# Designing a nanobody against glycosyltransferase family protein 64 C3

The target is glycosyltransferase family protein 64 C3 from Arabidopsis thaliana.

Target sequence: DPDPCDATNQREFQKLRSDQITVLINGYSEYRIPLLQTIVASYSSSSIVSSILVLWGNPSTPDQLLDQLYQNLTQYSPGSASISLIQQSSSSLNARFLPRSSVDTRAVLICDDDVEIDQRSLEFAFSVWKSNPDRLVGTFVRSHGFDLQGKEWIYTVHPDKYSIVLTKFMMMKQDYLFEYSCKGGVEMEEMRMIVDQMRNCEDILMNFVAADRLRAGPIMVGAERVRDWGDARNEEVEERVRDVGLSSRRVEHRKRRGNCIREFHRVMGKMPLMYSYGKVVNSVGEQGLCRKAGKLVFCDRD

Starting nanobody, numbered sequentially along the chain: QVQLQESGGGLVQPGGSLRLSCAASGFTFSDYWMSWVRQAPGEGREWVSDISGSGGYTYYADSVKGRFTIARDNVKNTLYLLMDSLKSDDTAVYYCARELYYDSYGEGYFDYWGQGTQVTVSS

The predicted pose of the binder on its target:
């Protein structure tokens, strides 16, 4: 599209489809194409998925390879979802959040090319989102925190609260694409430049945008099955990644993302991230464990 | 087409200094984070340091922090590692590597590597 931020391309929320979602999934590495094809096939089988846009971020990929990828995506995906392959003009991570005229649903699912959530959990996440359409809803969460020793904001994990949903699986209102990409003036321009400089942190910036607009934290939802090939701690991760001293890289990654939080705070002059507590799960009949007749069983059941 | 060539290694006494260089070609150098990674004999590879495309952000492994400085010259397409206060533990082959992708868990890929340059610290 010529100008994704043209106001005439911004559809009225009430006229967008309410019964389905659009999946926006990044791809970059030719190495991950087989995995990407598997993930697209899985999501396309869900009746709540209207369309899947594969956003190809490597502008150097030969056209012939992209043609083959598109054919494979459509041939081997069993559902009725429409599938598009969009070659982006740059490798900027900000581009994953560009508004697109082909998105005709109220909700979008932002996801990566190396994580998959099962169909029942996808549908449950959508149900939670429909009850909370202004909130970011996702399955992978992290936190900001304040390090008293260093007197600085950090990126971390708390055991009992969170403030950041990761783009591994992030469901949100379509409007946030415009908020991120097209609004906020010079402050947002500077923050998007920080994302480009770090080659990281677009997910954290989206969380800043949502928290600032809504004055509320995100919602974590449980998933029944998760397949995560991007986490080096999992058995599926390629040997050469493990060979590079991964613990040092993990520390560097946490520091780099903490630096993003500090830079976004500096540019905005405030910390809009807010904590949320608790995980929403798809379970009604299970309410803790009670001891009955010497056995541990779910309370409120026979 | 992407080429990375290290130089500047050698034999040095403990407490000495060396400057490693990595000449890059075949890509837009300033677009990529670059790393130094080292491998001691019989050991796995150890990430040492990285630097952003513009040079504005740098990070170091704890084992070298305060002694090593990473820098880049985007006009000359060259990455540097200035090593001071060298110890016998710093003996390794040092590689220049280009970061391909950086995911949310910090397990980035290095898609291109140089051939390495030997640094030996011995008394």
């Amino acid at each position: 599209d010529p100008d994704p931020c043209d106001a005439t391309n911004q559809r009225e929320f009430q006229k967008l489809r309410s019964d389905q979602i659009t999946v926006l999934i990044n791809g970059y590495s030719e190495y991950r194409i087989p995995l990407l094809q598997t993930i697209v096939a899985s999501y396309s089988s869900s009746s709540i998925v209207s369309s899947i846009l594969v956003l190809w971020g490597n502008p150097s990929t030969p056209d012939q390879l992209l043609d083959q990828l598109y054919q494979n995506l459509t041939q081997y995906s069993p559902g009725s979802a429409s599938i598009s392959l969009i070659q982006q003009s740059s490798s900027s991570l900000n581009a994953r959040f560009l508004p697109r005229s082909s998105v005709d649903t109220r909700a979008v699912l932002i996801c990566d090319d190396d994580v998959e959530i099962d169909q029942r959990s996808l549908e449950f996440a959508f149900s939670v989102w429909k009850s909370n359409p202004d909130r970011l809803v996702g399955t992978f969460v992290r936190s900001h925190g304040f390090d008293l020793q260093g007197k600085e904001w950090i990126y971390t994990v708390h055991p009992d609260k969170y403030s950041i949903v990761l783009t591994k699986f992030m469901m949100m209102k379509q409007d946030y694409l415009f908020e991120y990409s097209c609004k906020g003036g010079v402050e947002m321009e500077e923050m998007r430049m920080i994302v480009d400089q770090m080659r990281n942190c677009e997910d954290i910036l989206m969380n800043f945008v949502a928290a600032d607009r809504l004055r509320a934290g995100p919602i974590m939802v449980g998933a029944e099955r998760v397949r995560d090939w991007g986490d080096a701690r999992n058995e599926e991760v390629e040997e050469r990644v493990r060979d590079v001293g991964l613990s040092s890289r993990r520390v560097e990654h946490r520091k780099r993302r903490g630096n993003c939080i500090r830079e976004f705070h500096r540019v905005m002059g405030k910390m809009p991230l807010m904590y949320s507590y608790g995980k929403v799960v798809n379970s009604v009949g299970e309410q803790g464990l009670c001891r009955k007749a010497g056995k541990l069983v779910f309370c409120d059941r026979d | 087409q992407v080429q990375l060539q290290e130089s500047g290694g050698g034999l040095v006494q403990p407490g000495g200094s060396l400057r490693l260089s990595c000449a890059a070609s075949g890509f837009t150098f300033s677009d990529y984070w670059m790393s130094w990674v080292r491998q001691a004999p019989g050991e796995g590879r150890e990430w040492v340091s990285d630097i952003s495309g513009s040079g504005g952000y740098t990070y170091y492994a704890d084992s070298v922090k305060g002694r090593f400085t990473i820098a880049r010259d985007n006009v000359k397409n060259t990455l540097y590692l200035l090593m001071d206060s060298l110890k016998s533990d710093d003996t390794a082959v040092y590689y220049c590597a280009r970061e391909l992708y950086y995911d949310s868990y910090g397990e980035g890929y290095f898609d291109y590597w140089g051939q390495g340059t030997q640094v030996t610290v011995s008394s």

All structures and binding outcomes here are computed predictions, not measurements.

## Step 1: Y101E+Y105S

In the binder's CDR3 loop, Tyr101 rests against target Arg32, and Tyr105 against target Arg142, Lys168 and Asp231. Can smaller polar residues replace both rings?

Result: A predicted loss, so the starting design remains the incumbent. Glu101 touches target Tyr28, and Ser105 hydrogen-bonds to the backbone of target Gly230, which may not repay the lost aromatic packing.

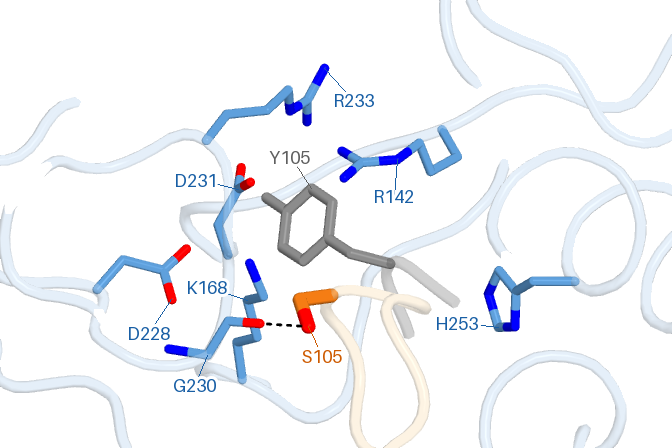
Y105S near target Arg142, Lys168 and Asp231, with the old side chain gray, the new one orange and target residues blue. Only one of the repeated predictions is pictured each time, with dashes for its possible hydrogen bonds; the discussion ignores those that don't recur across predictions.

## Step 2: Y102W+G106E

CDR3's Tyr102 sits among target Asn200, Arg249, Glu252, His253 and Arg256, while the Gly106 backbone hydrogen-bonds to His253. What do a larger ring and an acid do here?

Result: The pair is dropped after a predicted loss. Both new residues meet target Arg32, Glu106 through a salt bridge, but the binder shifts and its Trp33 and Arg45 each lose a hydrogen bond. The rearrangement probably costs more than it adds.

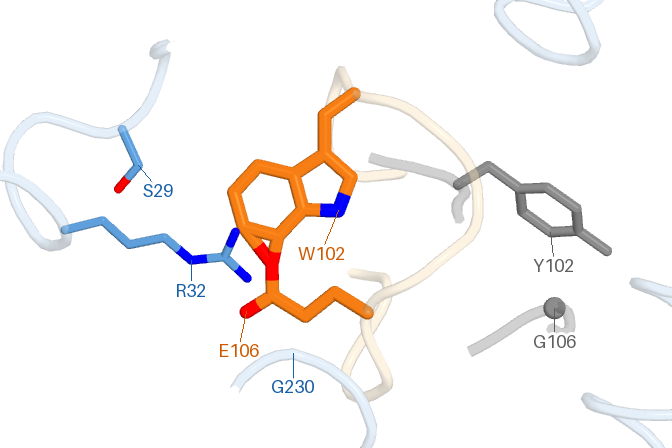
Y102W+G106E near target Ser29, Arg32 and Gly230, with the old binder overlaid on the new pose.

## Step 3: Y105S

Binder Tyr105 lies against target Arg142, Lys168 and Asp231. What happens when it alone becomes serine?

Result: No predicted change, and the incumbent stays. Ser105 only grazes the target, suggesting that this ring is dispensable and that the loss in step 1 involves Y101E.

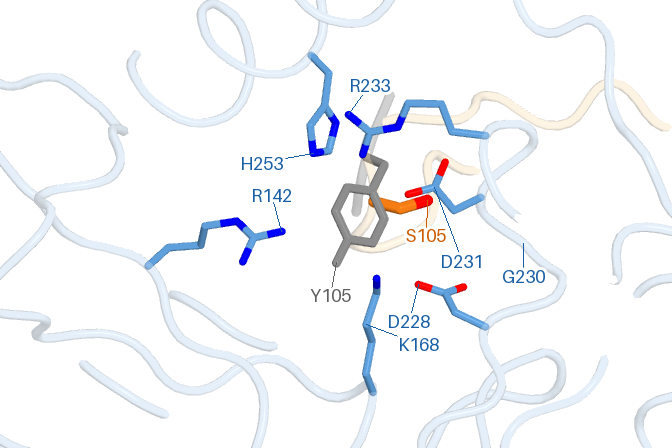
Y105S beside target Arg142, Lys168, Gly230 and Asp231.

## Step 4: D103S+Y105S

CDR3's Asp103 sits near another negative charge, target Asp114, while Tyr105 covers the target patch around Lys168. How does serine fare at both positions?

Result: A predicted gain makes this the incumbent. Ser103 brushes target His253, and Ser105 contacts target Lys168. Since Y105S alone is neutral, D103S appears to make the difference, plausibly by relieving charge repulsion.

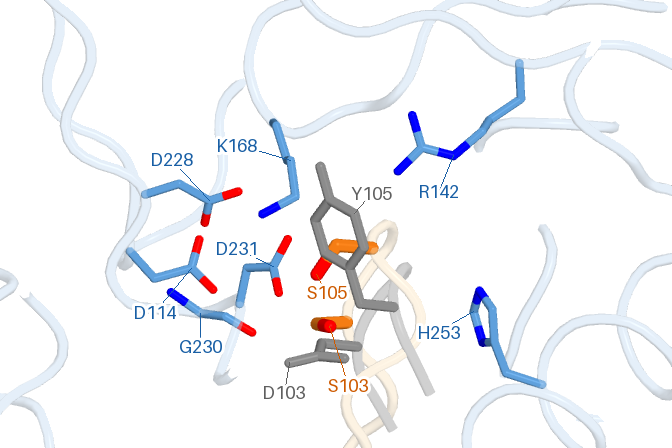
D103S+Y105S near target Asp114, Lys168 and His253.

## Step 5: Y59W+S103D

In CDR2, Tyr59 lies against target Glu252, Lys255 and Arg256 and hydrogen-bonds to Asn259. Binder Ser103 skims target His253. What follows from enlarging the ring and restoring the acid?

Result: The predicted loss is large, and neither substitution is kept. Trp59 reaches target Met198 and trades the Asn259 bond for one to Glu252. Asp103 pairs with target Arg32 but again approaches Asp114. Ring bulk and renewed repulsion may both contribute.

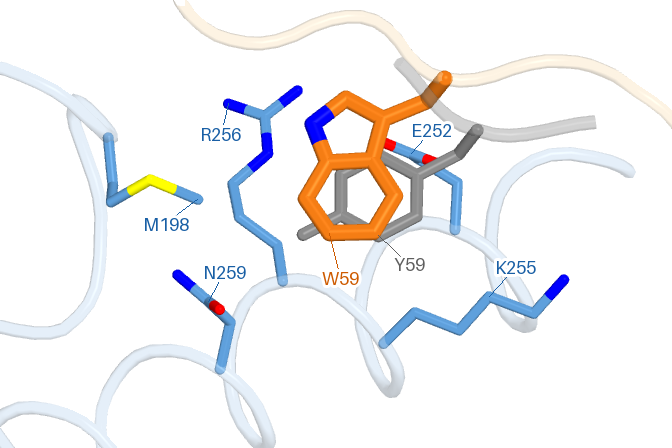
Y59W among target Met198, Glu252, Lys255, Arg256 and Asn259.

## Step 6: Y101L+S103D

The incumbent's Tyr101 has no consistent partner, and its Ser103 hardly reaches target His253. How do leucine and aspartate compare?

Result: The prediction is level, leaving the incumbent in place. Leu101 nestles against target Tyr28, Ser91 and Arg199. Asp103 forms a salt bridge with target Arg32 without nearing Asp114, so the acid's cost may depend on where it points.

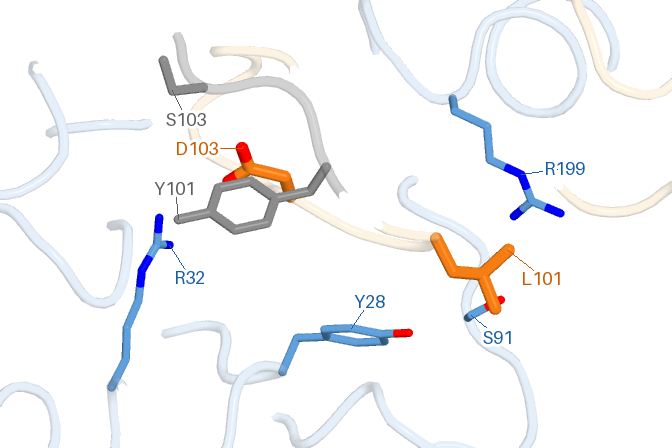
Y101L+S103D near target Tyr28, Arg32, Ser91 and Arg199, with the old binder overlaid on the new pose.

## Step 7: L100R+S104G

In CDR3, Leu100 touches target Tyr28, and Ser104 hydrogen-bonds to target Thr167. What comes of adding a positive charge and a flexible glycine?

Result: No appreciable predicted change, so neither is adopted. Arg100 keeps the Tyr28 contact and pairs with target Asp243, but approaches the target's positive Arg32. Binder Tyr59 also loses its hydrogen bond. These effects may cancel.

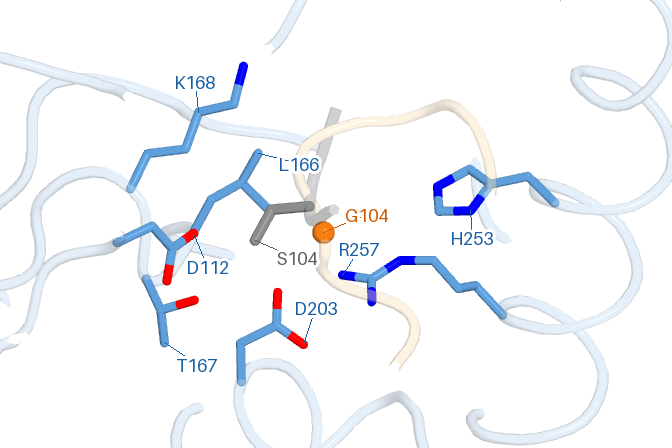
S104G near target Leu166, Thr167, Asp203 and His253.

## Step 8: S103D+S105T

Binder Ser103 lightly touches target His253, and binder Ser105 meets target Lys168. How does the loop respond to aspartate and threonine?

Result: A slight predicted loss, and both serines stay. Thr105 preserves the Lys168 contact, while Asp103 returns to the vicinity of target Asp114. Repulsion is again a plausible cause, though threonine's share is unknown.

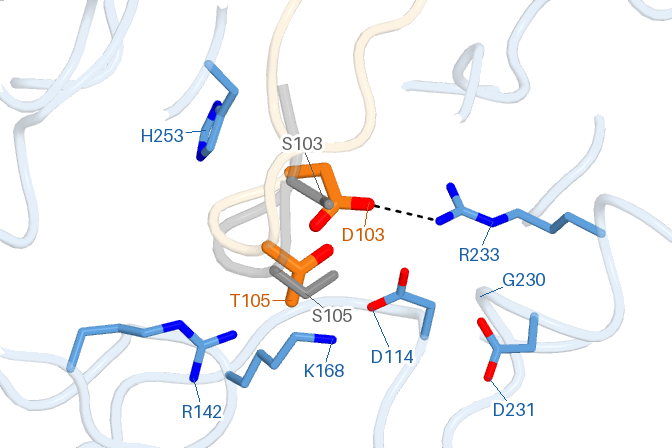
S103D+S105T near target Asp114, Lys168 and His253.

## Step 9: Y59F+S105D+G106K

Binder Tyr59 hydrogen-bonds to target Asn259, Ser105 touches target Lys168, and the Gly106 backbone bonds to target His253. What if the ring sheds its hydroxyl and CDR3 takes on two opposite charges?

Result: All three are carried forward with a predicted gain. The pose changes: Phe59 lies against target Met198, Lys255, Arg256 and Asn259, and binder Tyr57 gains a hydrogen bond to target Glu263. Asp105 nears the like-charged target Asp231, and Lys106 makes little contact. The benefit may come from reseating CDR2, but no single substitution can be credited.

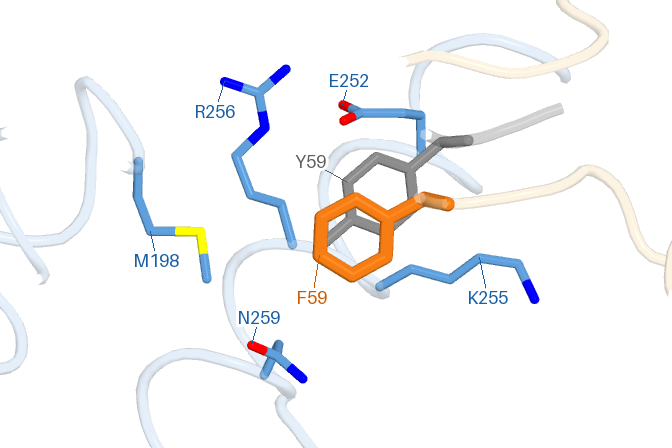
Y59F among target Met198, Lys255, Arg256 and Asn259.

## Step 10: Y101F+Y102E+S103G+S104G

Binder Tyr101 now contacts target Tyr28 and hydrogen-bonds to Ser91 and Arg199. Further along CDR3, Tyr102 touches target Tyr28, Ser103 has no regular partner, and Ser104 bonds to target Arg32. What does replacing all four do?

Result: Predicted binding is about the same, and the incumbent holds. In a shifted pose, Phe101 meets target Arg199 and Arg256, and the Gly104 backbone bonds to target Glu202 and Arg257. Glu102 pairs with target Arg32 but nears Asp113, perhaps offsetting the attraction.

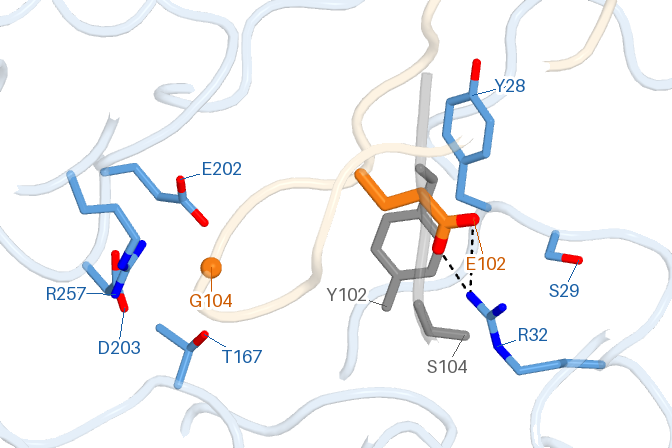
Y102E+S104G near target Tyr28, Arg32, Glu202 and Arg257.

## Step 11: Y101F+S104G

Binder Tyr101 hydrogen-bonds to target Ser91 and Arg199, and binder Ser104 to target Arg32. What if only these two residues change?

Result: This pair brings a slight predicted loss and is set aside. The binder moves, with Phe101 keeping the ring's packing and the Gly104 backbone bonding to target Asn200. The missing hydroxyl bonds may explain the small cost.

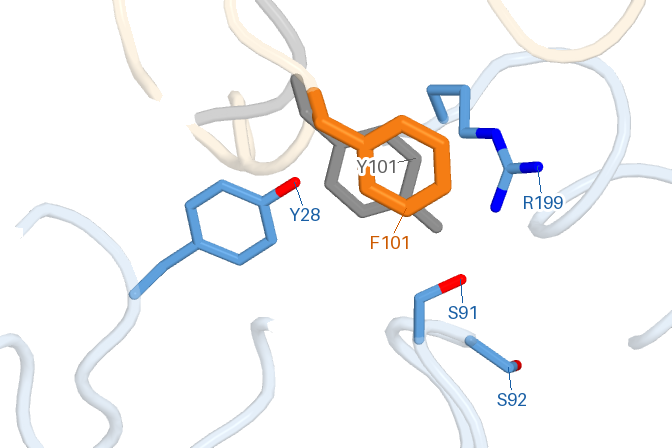
Y101F beside target Tyr28, Ser91 and Arg199.

## Step 12: Y101F+Y102E+S104G+Y109W

Binder Tyr101 and Tyr102 both touch target Tyr28, and Ser104 bonds to target Arg32. Later in CDR3, Tyr109 only skims target Asp243 and Arg249. How do these four substitutions fare together?

Result: A slight predicted gain gives a new incumbent. The pose adjusts, Phe101 and Glu102 retain the Tyr28 contacts, and Trp109 spreads across target Val244, Ser248, Arg249 and Glu252. Its broader ring plausibly helps, although Y102E also distinguishes this design from step 11.

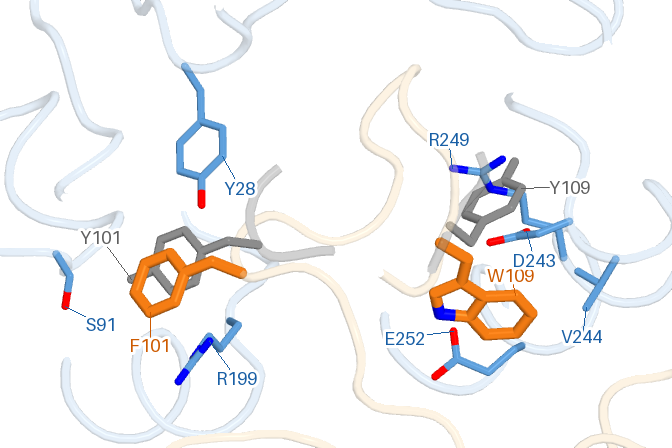
Y101F+Y109W near target Tyr28, Arg199, Val244, Arg249 and Glu252.

## Step 13: F101N+G104I

Binder Phe101 rests on target Tyr28, Ser91 and Arg199, while Gly104 scarcely reaches target Arg249. What if position 101 turns polar and 104 hydrophobic?

Result: The prediction is essentially unchanged, so the incumbent remains. Asn101 hydrogen-bonds to target Tyr28 and Arg199, and Ile104 contacts target Asn26 and Leu93. Binder Glu107 loses its hold on target Ser29 and Tyr31, possibly balancing those additions.

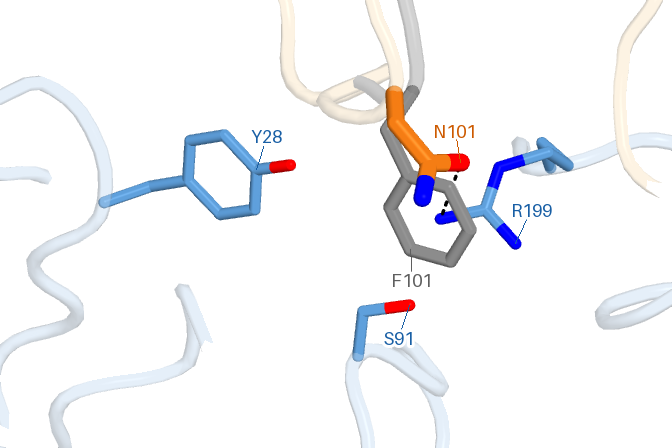
F101N beside target Tyr28, Ser91 and Arg199.

## Step 14: W33L

In CDR1, Trp33 lies against target Met198, Arg199 and Arg256 and hydrogen-bonds to the backbone of Gln197 and Met198. Can leucine fill this role?

Result: A large predicted loss means tryptophan stays. Leu33 makes only glancing contact, and the binder shifts. Leucine has neither the broad ring nor its hydrogen-bond donor, and both probably matter.

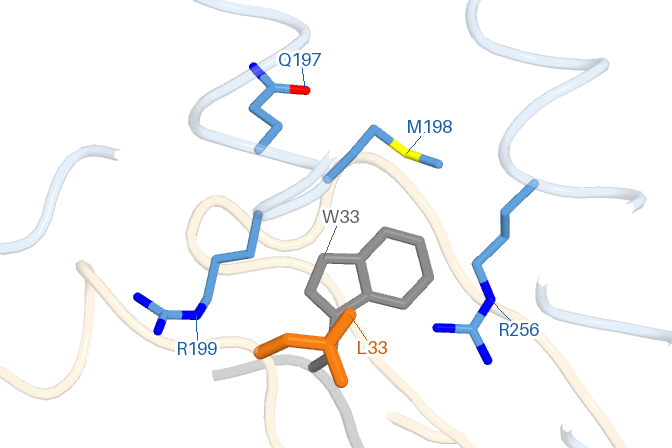
W33L beside target Gln197, Met198, Arg199 and Arg256.

## The best design and what the target favors

The best design comes from step 12 and carries Y59F+Y101F+Y102E+D103S+S104G+Y105D+G106K+Y109W, a large predicted gain over the start with a confidently modelled interface.

Final sequence: QVQLQESGGGLVQPGGSLRLSCAASGFTFSDYWMSWVRQAPGEGREWVSDISGSGGYTFYADSVKGRFTIARDNVKNTLYLLMDSLKSDDTAVYYCARELFESGDKEGWFDYWGQGTQVTVSS

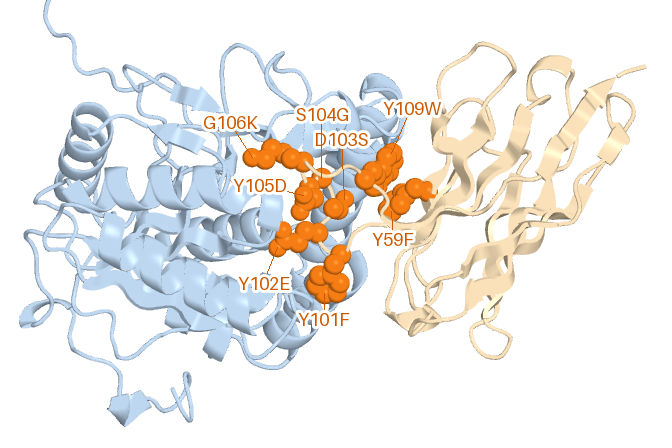
The final complex, with the target pale blue, the binder pale orange and side chains that differ from the start as orange spheres.

The predictions most clearly favor tryptophan at binder position 33, supplying both packing and hydrogen bonding around target Met198. Nearby, the binder's aromatic Tyr57 and Phe59 cover target Met198 and Asn259. Binder acids meet the target's positive charges: Asp50 and Glu99 pair with Arg256, Asp62 with Lys255, and Asp105 and Glu107 with Arg32.

In CDR3, the favored combination has a small neutral residue at 103 and a broad ring at 109, which joins binder Phe110 and Trp113 around target Val244. Positions 101, 104 and 105 accept several kinds of side chain, depending on their neighbors.

The predictions argue against shrinking binder Trp33 to leucine or placing an acid near target Asp114. Tryptophan at binder position 59 or 102 and glutamate at 101 or 106 also look unfavorable, although each is tested only alongside another substitution.